The target is a DUF2505 domain-containing protein from Micrococcales.

Target sequence: MHLHHEQTLPLDVTAAGRLLSDADFVAHRASATGARVDDALVTGSPDSSFTVTVRRSVPSDQIPAQARAFVGDRLEIRQVEAWEPQSGDRRTGTVVLEITGTPVRLTGTLLLEASPDGAVLRYDGELKASVPLFGAAIEKSAAEQIVRTITLEKDATAAWIERHNLGDA

Starting binder: NSKEELEAMLMEALAVMLSAVEDEEEAEEFIEEFAEAADGADDEEDLKKLVDALKTAARILYLPNAMRKLHESLDDNRRRRRRRRRR

Here is the predicted structure of the unmutated complex.
Amino acid sequence: MHLHHEQTLPLDVTAAGRLLSDADFVAHRASATGARVDDALVTGSPDSSFTVTVRRSVPSDQIPAQARAFVGDRLEIRQVEAWEPQSGDRRTGTVVLEITGTPVRLTGTLLLEASPDGAVLRYDGELKASVPLFGAAIEKSAAEQIVRTITLEKDATAAWIERHNLGDA
Amino acid sequence: NSKEELEAMLMEALAVMLSAVEDEEEAEEFIEEFAEAADGADDEEDLKKLVDALKTAARILYLPNAMRKLHESLDDNRRRRRRRRRR
Repeated sequence: MHLHHEQTLPLDVTAAGRLLSDADFVAHRASATGARVDDALVTGSPDSSFTVTVRRSVPSDQIPAQARAFVGDRLEIRQVEAWEPQSGDRRTGTVVLEITGTPVRLTGTLLLEASPDGAVLRYDGELKASVPLFGAAIEKSAAEQIVRTITLEKDATAAWIERHNLGDA
Repeated sequence: NSKEELEAMLMEALAVMLSAVEDEEEAEEFIEEFAEAADGADDEEDLKKLVDALKTAARILYLPNAMRKLHESLDDNRRRRRRRRRR
């Protein structure tokens, strides 16, 4: 299943790269859904390449006791973004997201490019659930879940930019 | 596991999966697909595969509900947990 989304940022590509590699921002965005942030790491630099690694989990008190024998005590999501160095007014990267203990994997490309109002962050990718049964319904449900997460992260990004007056530069 | 044990696990796993589904139309779609798969399941190996498929579906379906609840419960406590720089 193909997924696409965009976010207009009131930051140029250079400033957007600094934002996306800011460890405090990464942690803030990772917590946007209320999930427990087990890891939020940035390695590298916006002046070269950088990698963002996030591990999040939903603790067992959100899973009914009778269901825990079948679904486990935690639902974990792993995400890695790998960003290439900026080239002109563009920056590209890749992203992988996995739901641990399931065959659900999202892979895609990230693009920052200049726009009249600053930059646009674009995602294009593919969600796969390699299951023998319920495949279409599972992929649809996983896609809906991922879209909700993305929406909350976009809102958190906009709020962070506004709170820190980054768009005034 | 005996066939009877697997059938009991199957019904329990189905109940767990359906408990994660809020939308009646979505629940009907899952029940219809389950019924078709169950008609094709004749031995212990088939039943075990079906139980595993239901467990996978339940794990995926519980995530949206849990995330919404966690988001609502954590909104005002974020200021107390400001650990944005620890490394």

All structures and binding outcomes described here are computed predictions, not measurements.

## Variant 1: Leu63 and Leu70

The swaps p.Leu63Val/p.Leu70Ala shorten two side chains on binder helix 3. Leu63 touches target Val58, Leu75, Ile77 and Ile99, while Leu70 meets target Gly34, Pro59 and Gln62. With both, the binder is predicted to bind much as before. Only the Val58 contact disappears, which may explain the tolerance. The starting design stays.

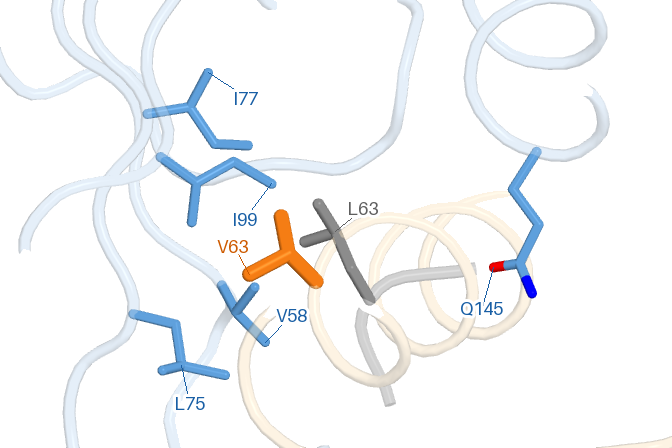
Binder p.Leu63Val (old side chain gray, new orange) among target Val58, Leu75, Ile77 and Ile99 (blue). Dashes in these pictures mark polar contacts in a single prediction; the text counts only contacts that most of the models share.

## Variant 2: Ala66 and Arg87

Binder Ala66, on helix 3, rests against target Val58 and Gln62; the binder's terminal Arg87 has no lasting partner. Once p.Ala66Glu/p.Arg87Phe is introduced, the modelled interaction persists essentially unaltered. Neither new side chain settles on the target, suggesting that alanine's contacts contribute little. Neither swap is kept.

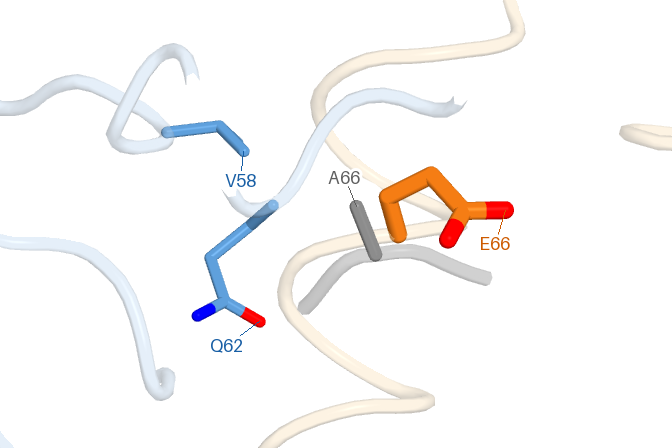
Binder p.Ala66Glu beside target Val58 and Gln62.

## Variant 3: Glu26

On binder helix 2, Glu26 only grazes target Ser141. The p.Glu26Ile variant is predicted to outperform the starting design and is carried forward. Isoleucine lies against target Ala137, Lys140 and Ser141, and binder Glu29 also reaches Ala137. A branched hydrocarbon probably covers this helical surface better than a carboxylate that prefers water.

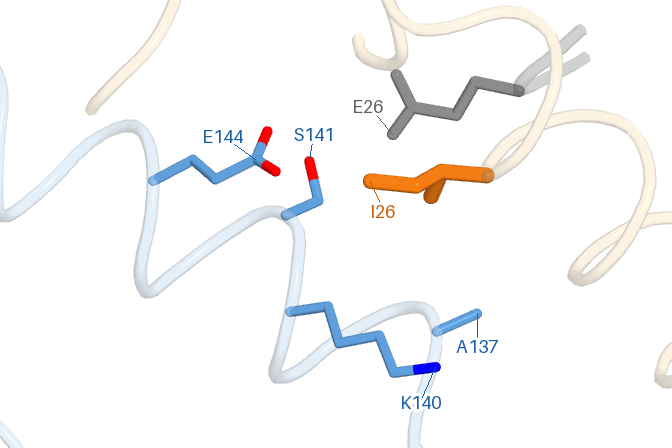
Binder p.Glu26Ile facing target Ala137, Lys140 and Ser141.

## Variant 4: Ala58 and His71

The pair p.Ala58Thr/p.His71Leu alters binder helix 3. Ala58 brushes target Val71; His71 touches target Thr33 and Leu152 and hydrogen-bonds to the Ala32 backbone. Predicted binding moves downward, and both swaps are dropped. Threonine sits against Val71, and leucine adds target Gly34 but cannot form the hydrogen bond. That loss may matter, although neither swap is tested alone.

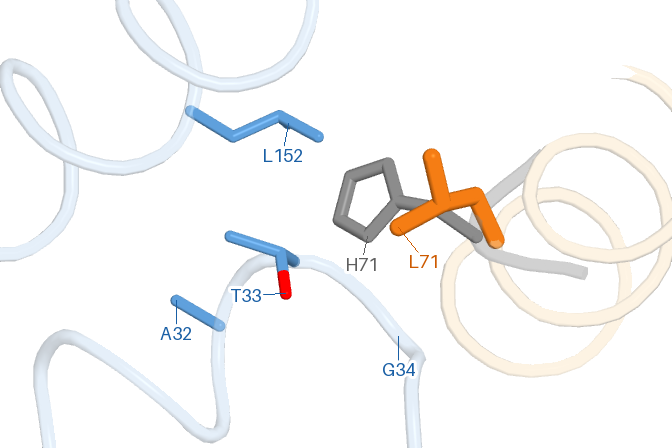
Binder p.His71Leu near target Ala32, Thr33, Gly34 and Leu152.

## Variant 5: Ala66

Binder Ala66 now makes only glancing contact with target Val58 and Gln62. With p.Ala66Leu, the binder is expected to bind more avidly, and the swap is kept. Leucine reaches target Val58 and Ile63, plausibly filling a nonpolar space that alanine is too short to occupy and glutamate too polar to suit.

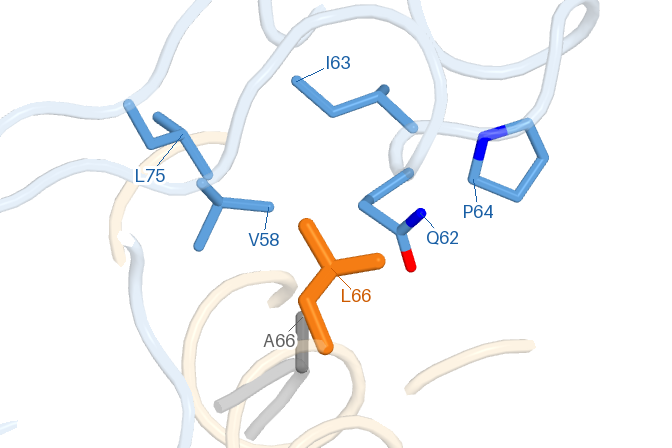
Binder p.Ala66Leu beside target Val58, Gln62 and Ile63.

## Variant 6: Leu70 and His71

Binder Leu70 leans on target Gln62, and binder His71 on target Leu152. Once p.Leu70Ala/p.His71Thr is introduced, the predicted interaction weakens, so the pair is discarded. Alanine touches target Gly34 instead; threonine retains Leu152 and hydrogen-bonds to the target's Thr33 backbone. Shrinking both neighbors may sacrifice more packing than that bond repays.

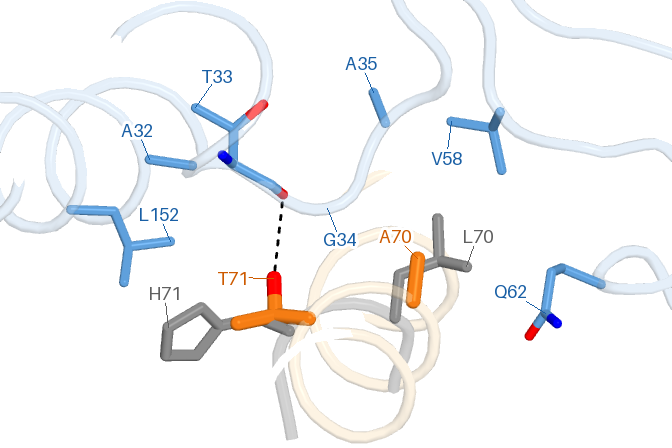
Binder p.Leu70Ala/p.His71Thr with target Thr33, Gly34, Gln62 and Leu152.

## Variant 7: Glu33

Glu33, on binder helix 2, hydrogen-bonds to the backbone of target Gly135, Ala136 and Ala137. In the prediction, the p.Glu33Lys variant performs far worse than the best design so far and is rejected. Lysine touches target Leu133 and Phe134 but makes none of those bonds, and binder Glu29 loses its salt bridge to target Lys140. A target helix begins at Gly135, and its exposed amide groups likely welcome a carboxylate while disfavoring a positive charge.

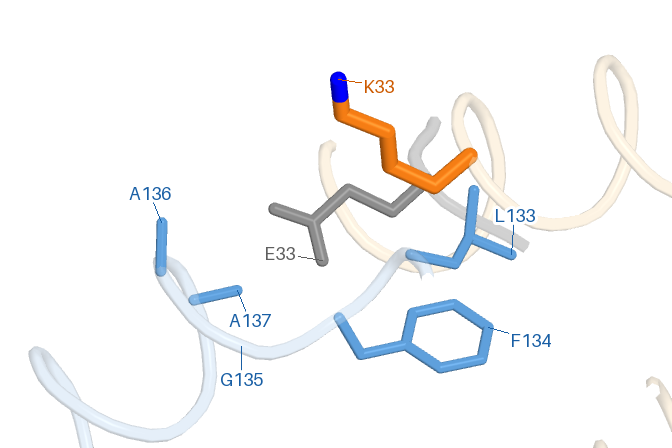
Binder p.Glu33Lys alongside target Leu133 through Ala137.

## Variant 8: Arg59 and Tyr62

The swaps p.Arg59Lys/p.Tyr62Trp fall on binder helix 3. Arg59 hydrogen-bonds to the target backbone at Val71 and Thr100 and lies along Val71, Leu75 and Thr102; Tyr62 covers target Pro64, Ala67 and Val71. The computed direction of binding is upward, and both are kept. Lysine gives up only the Thr100 bond, while tryptophan retains tyrosine's partners. Elsewhere, binder Glu25 gains a salt bridge to target Lys140. The broader ring may cover its nonpolar patch better, but the credit cannot be divided.

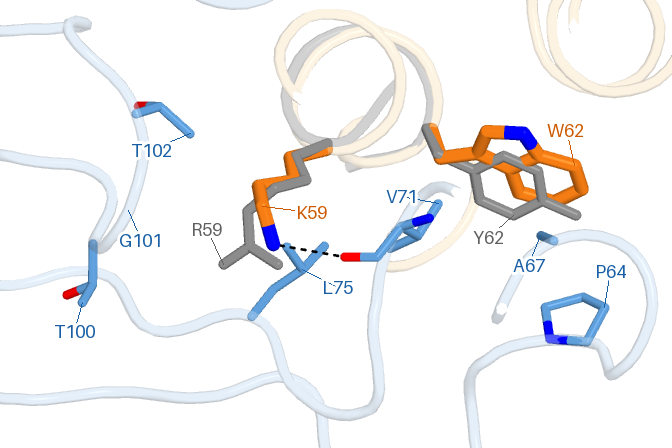
Binder p.Arg59Lys/p.Tyr62Trp with target Pro64, Ala67, Val71 and Thr100.

## Variant 9: His71

Binder His71 now contacts target Thr33, Arg148 and Leu152, with a hydrogen bond to Arg148 and a main-chain one to Thr33. With p.His71Thr, the modelled binder may well bind just as before. Threonine loses Arg148 but adds a side-chain bond to the Thr33 backbone, perhaps an even trade. Histidine stays.

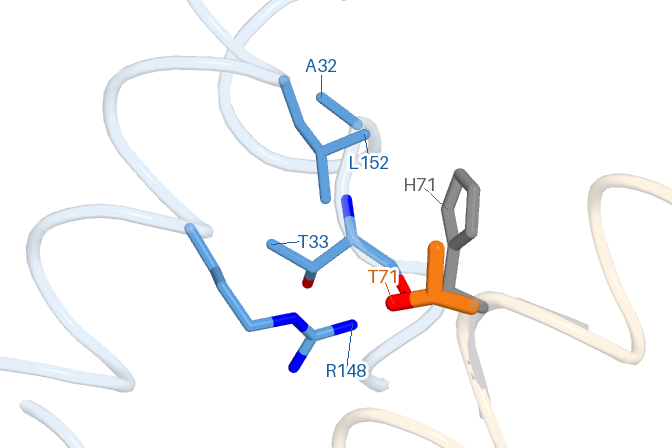
Binder p.His71Thr near target Thr33, Arg148 and Leu152.

## Variant 10: Glu33

Here binder Glu33 touches target Phe134 and hydrogen-bonds to its backbone. Once p.Glu33Ser is introduced, the computed interaction weakens, and glutamate is retained. Serine still touches Phe134 but lacks the bond. Since a neutral replacement also suffers, the carboxylate's reach and bonding appear valuable in themselves.

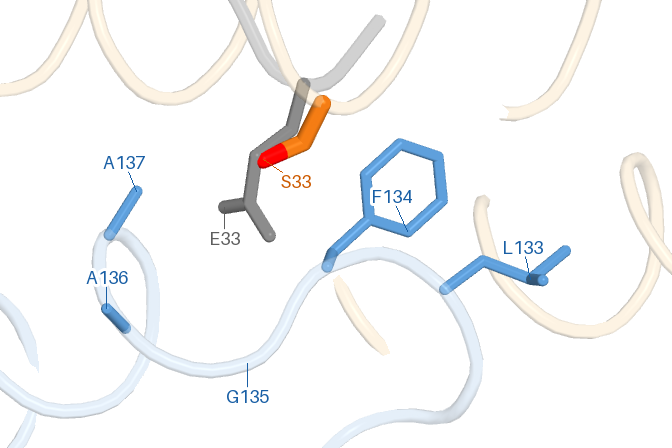
Binder p.Glu33Ser alongside target Leu133 through Ala137.

## Variant 11: Val16 and Lys69

Val16, on binder helix 1, meets target Gln66, Ala67 and Phe70; Lys69, on helix 3, stays clear of the target. The p.Val16Leu/p.Lys69Arg variant is predicted to perform better than the best design so far and replaces it. Leucine keeps the same partners, and arginine just skims target Pro64. A snugger fit by leucine is possible, but the contacts offer no clear explanation.

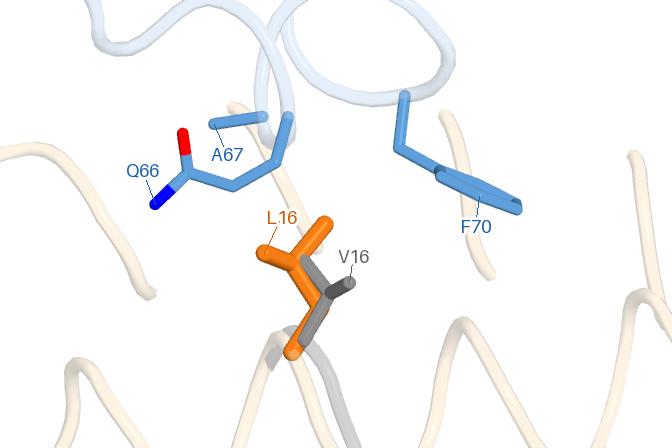
Binder p.Val16Leu facing target Gln66, Ala67 and Phe70.

## Variant 12: His71

The swap p.His71Thr returns in this updated binder, where histidine touches target Thr33 and Leu152 and hydrogen-bonds to Arg148. Predicted binding shows no clear shift, so histidine remains. Threonine again exchanges the Arg148 bond for bonding to the Thr33 backbone, suggesting that either polar arrangement serves.

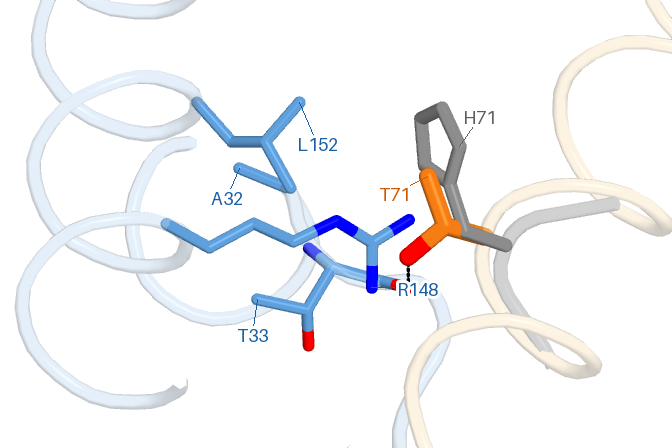
Binder p.His71Thr with target Ala32, Thr33, Arg148 and Leu152.

## Variant 13: Leu61

Leu61, on binder helix 3, rests on target Ala137. With p.Leu61Phe, the binder is expected to bind less avidly, and leucine stays. The ring adds target Ile138 and Ser141, but binder Met17, Ala57 and Ala58 lose target Phe70, Phe134 and Val71, respectively. Its bulk may wedge the surrounding surfaces apart.

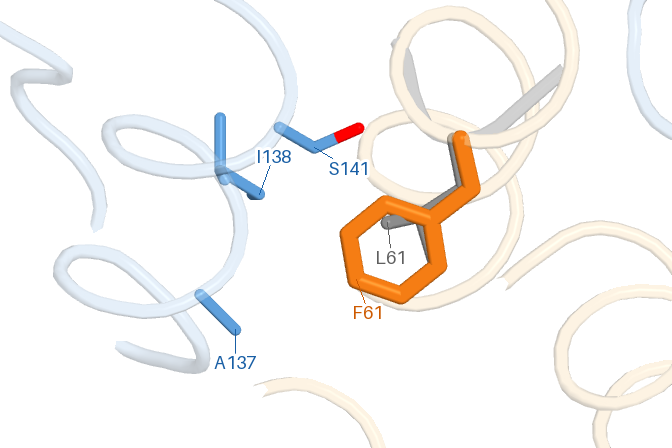
Binder p.Leu61Phe beside target Ala137, Ile138 and Ser141.

## Variant 14: Leu61 and Leu70

Binder Leu61 touches target Ala137, while binder Leu70 spans target Gly34, Ala35, Val58 and Gln62. Once p.Leu61Phe/p.Leu70Ala is introduced, the modelled interaction weakens, and neither swap is adopted. Phenylalanine again adds target Ile138 and Ser141; alanine keeps only Gly34. The ring is unfavorable alone, so alanine's share of the decline is uncertain.

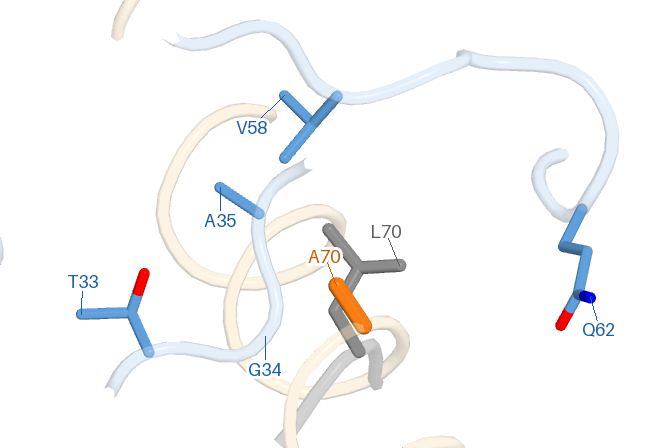
Binder p.Leu70Ala near target Gly34, Ala35, Val58 and Gln62.

## Variant 15: Ile26

The swap p.Ile26Ala trims the binder side chain lying against target Lys140 and Ser141. Predicted binding heads sharply downward, and isoleucine is retained. Alanine merely grazes target Ala137, and binder Glu33 loses its bond to the target's Phe134 backbone. Since both alanine and glutamate trail isoleucine, this site probably needs nonpolar bulk, beyond simple removal of charge.

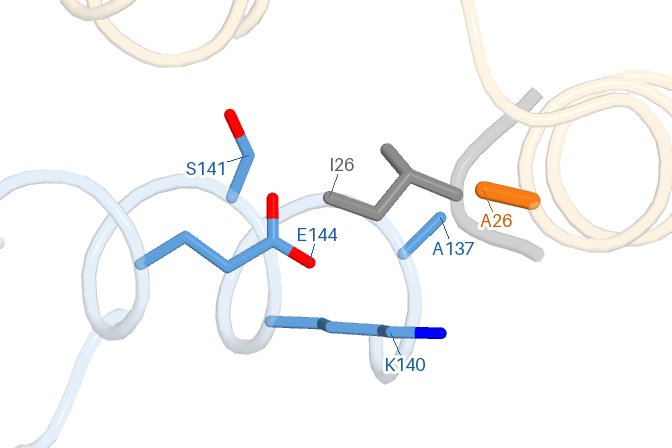
Binder p.Ile26Ala facing target Ala137, Lys140 and Ser141.

## What the predictions favor

The best design overall is variant 11, which carries p.Val16Leu/p.Glu26Ile/p.Arg59Lys/p.Tyr62Trp/p.Ala66Leu/p.Lys69Arg. It is predicted to bind far better than the starting binder, through a confidently modelled interface.

Final binder: NSKEELEAMLMEALALMLSAVEDEEIAEEFIEEFAEAADGADDEEDLKKLVDALKTAAKILWLPNLMRRLHESLDDNRRRRRRRRRR

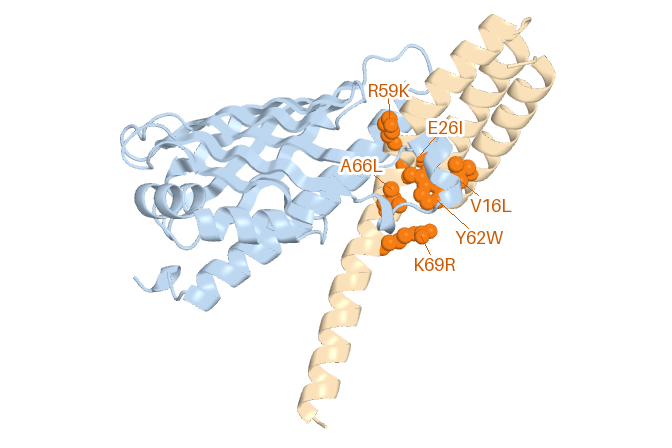
The final complex, with the target pale blue, the binder pale orange and side chains that differ from the start as orange spheres.

The predictions favor broad nonpolar contact supported by well-placed hydrogen bonds. Single swaps give the clearest preferences: isoleucine at binder position 26 against target Lys140 and Ser141, leucine at 66 against target Val58 and Ile63, and glutamate at 33 bonding to the target backbone around Phe134.

Binder Lys59 and Trp62, around target Val71, are favored as a pair, as are binder Leu16, on target Phe70, and the peripheral Arg69. Binder position 71 accepts histidine or threonine, both able to hydrogen-bond.

On the binder, the predictions argue against lysine or serine at 33, alanine at 26, phenylalanine at 61, shrinking 70 and 71 together, and combining Thr58 with Leu71. A larger side chain appears useful only when the surrounding interface can stay seated.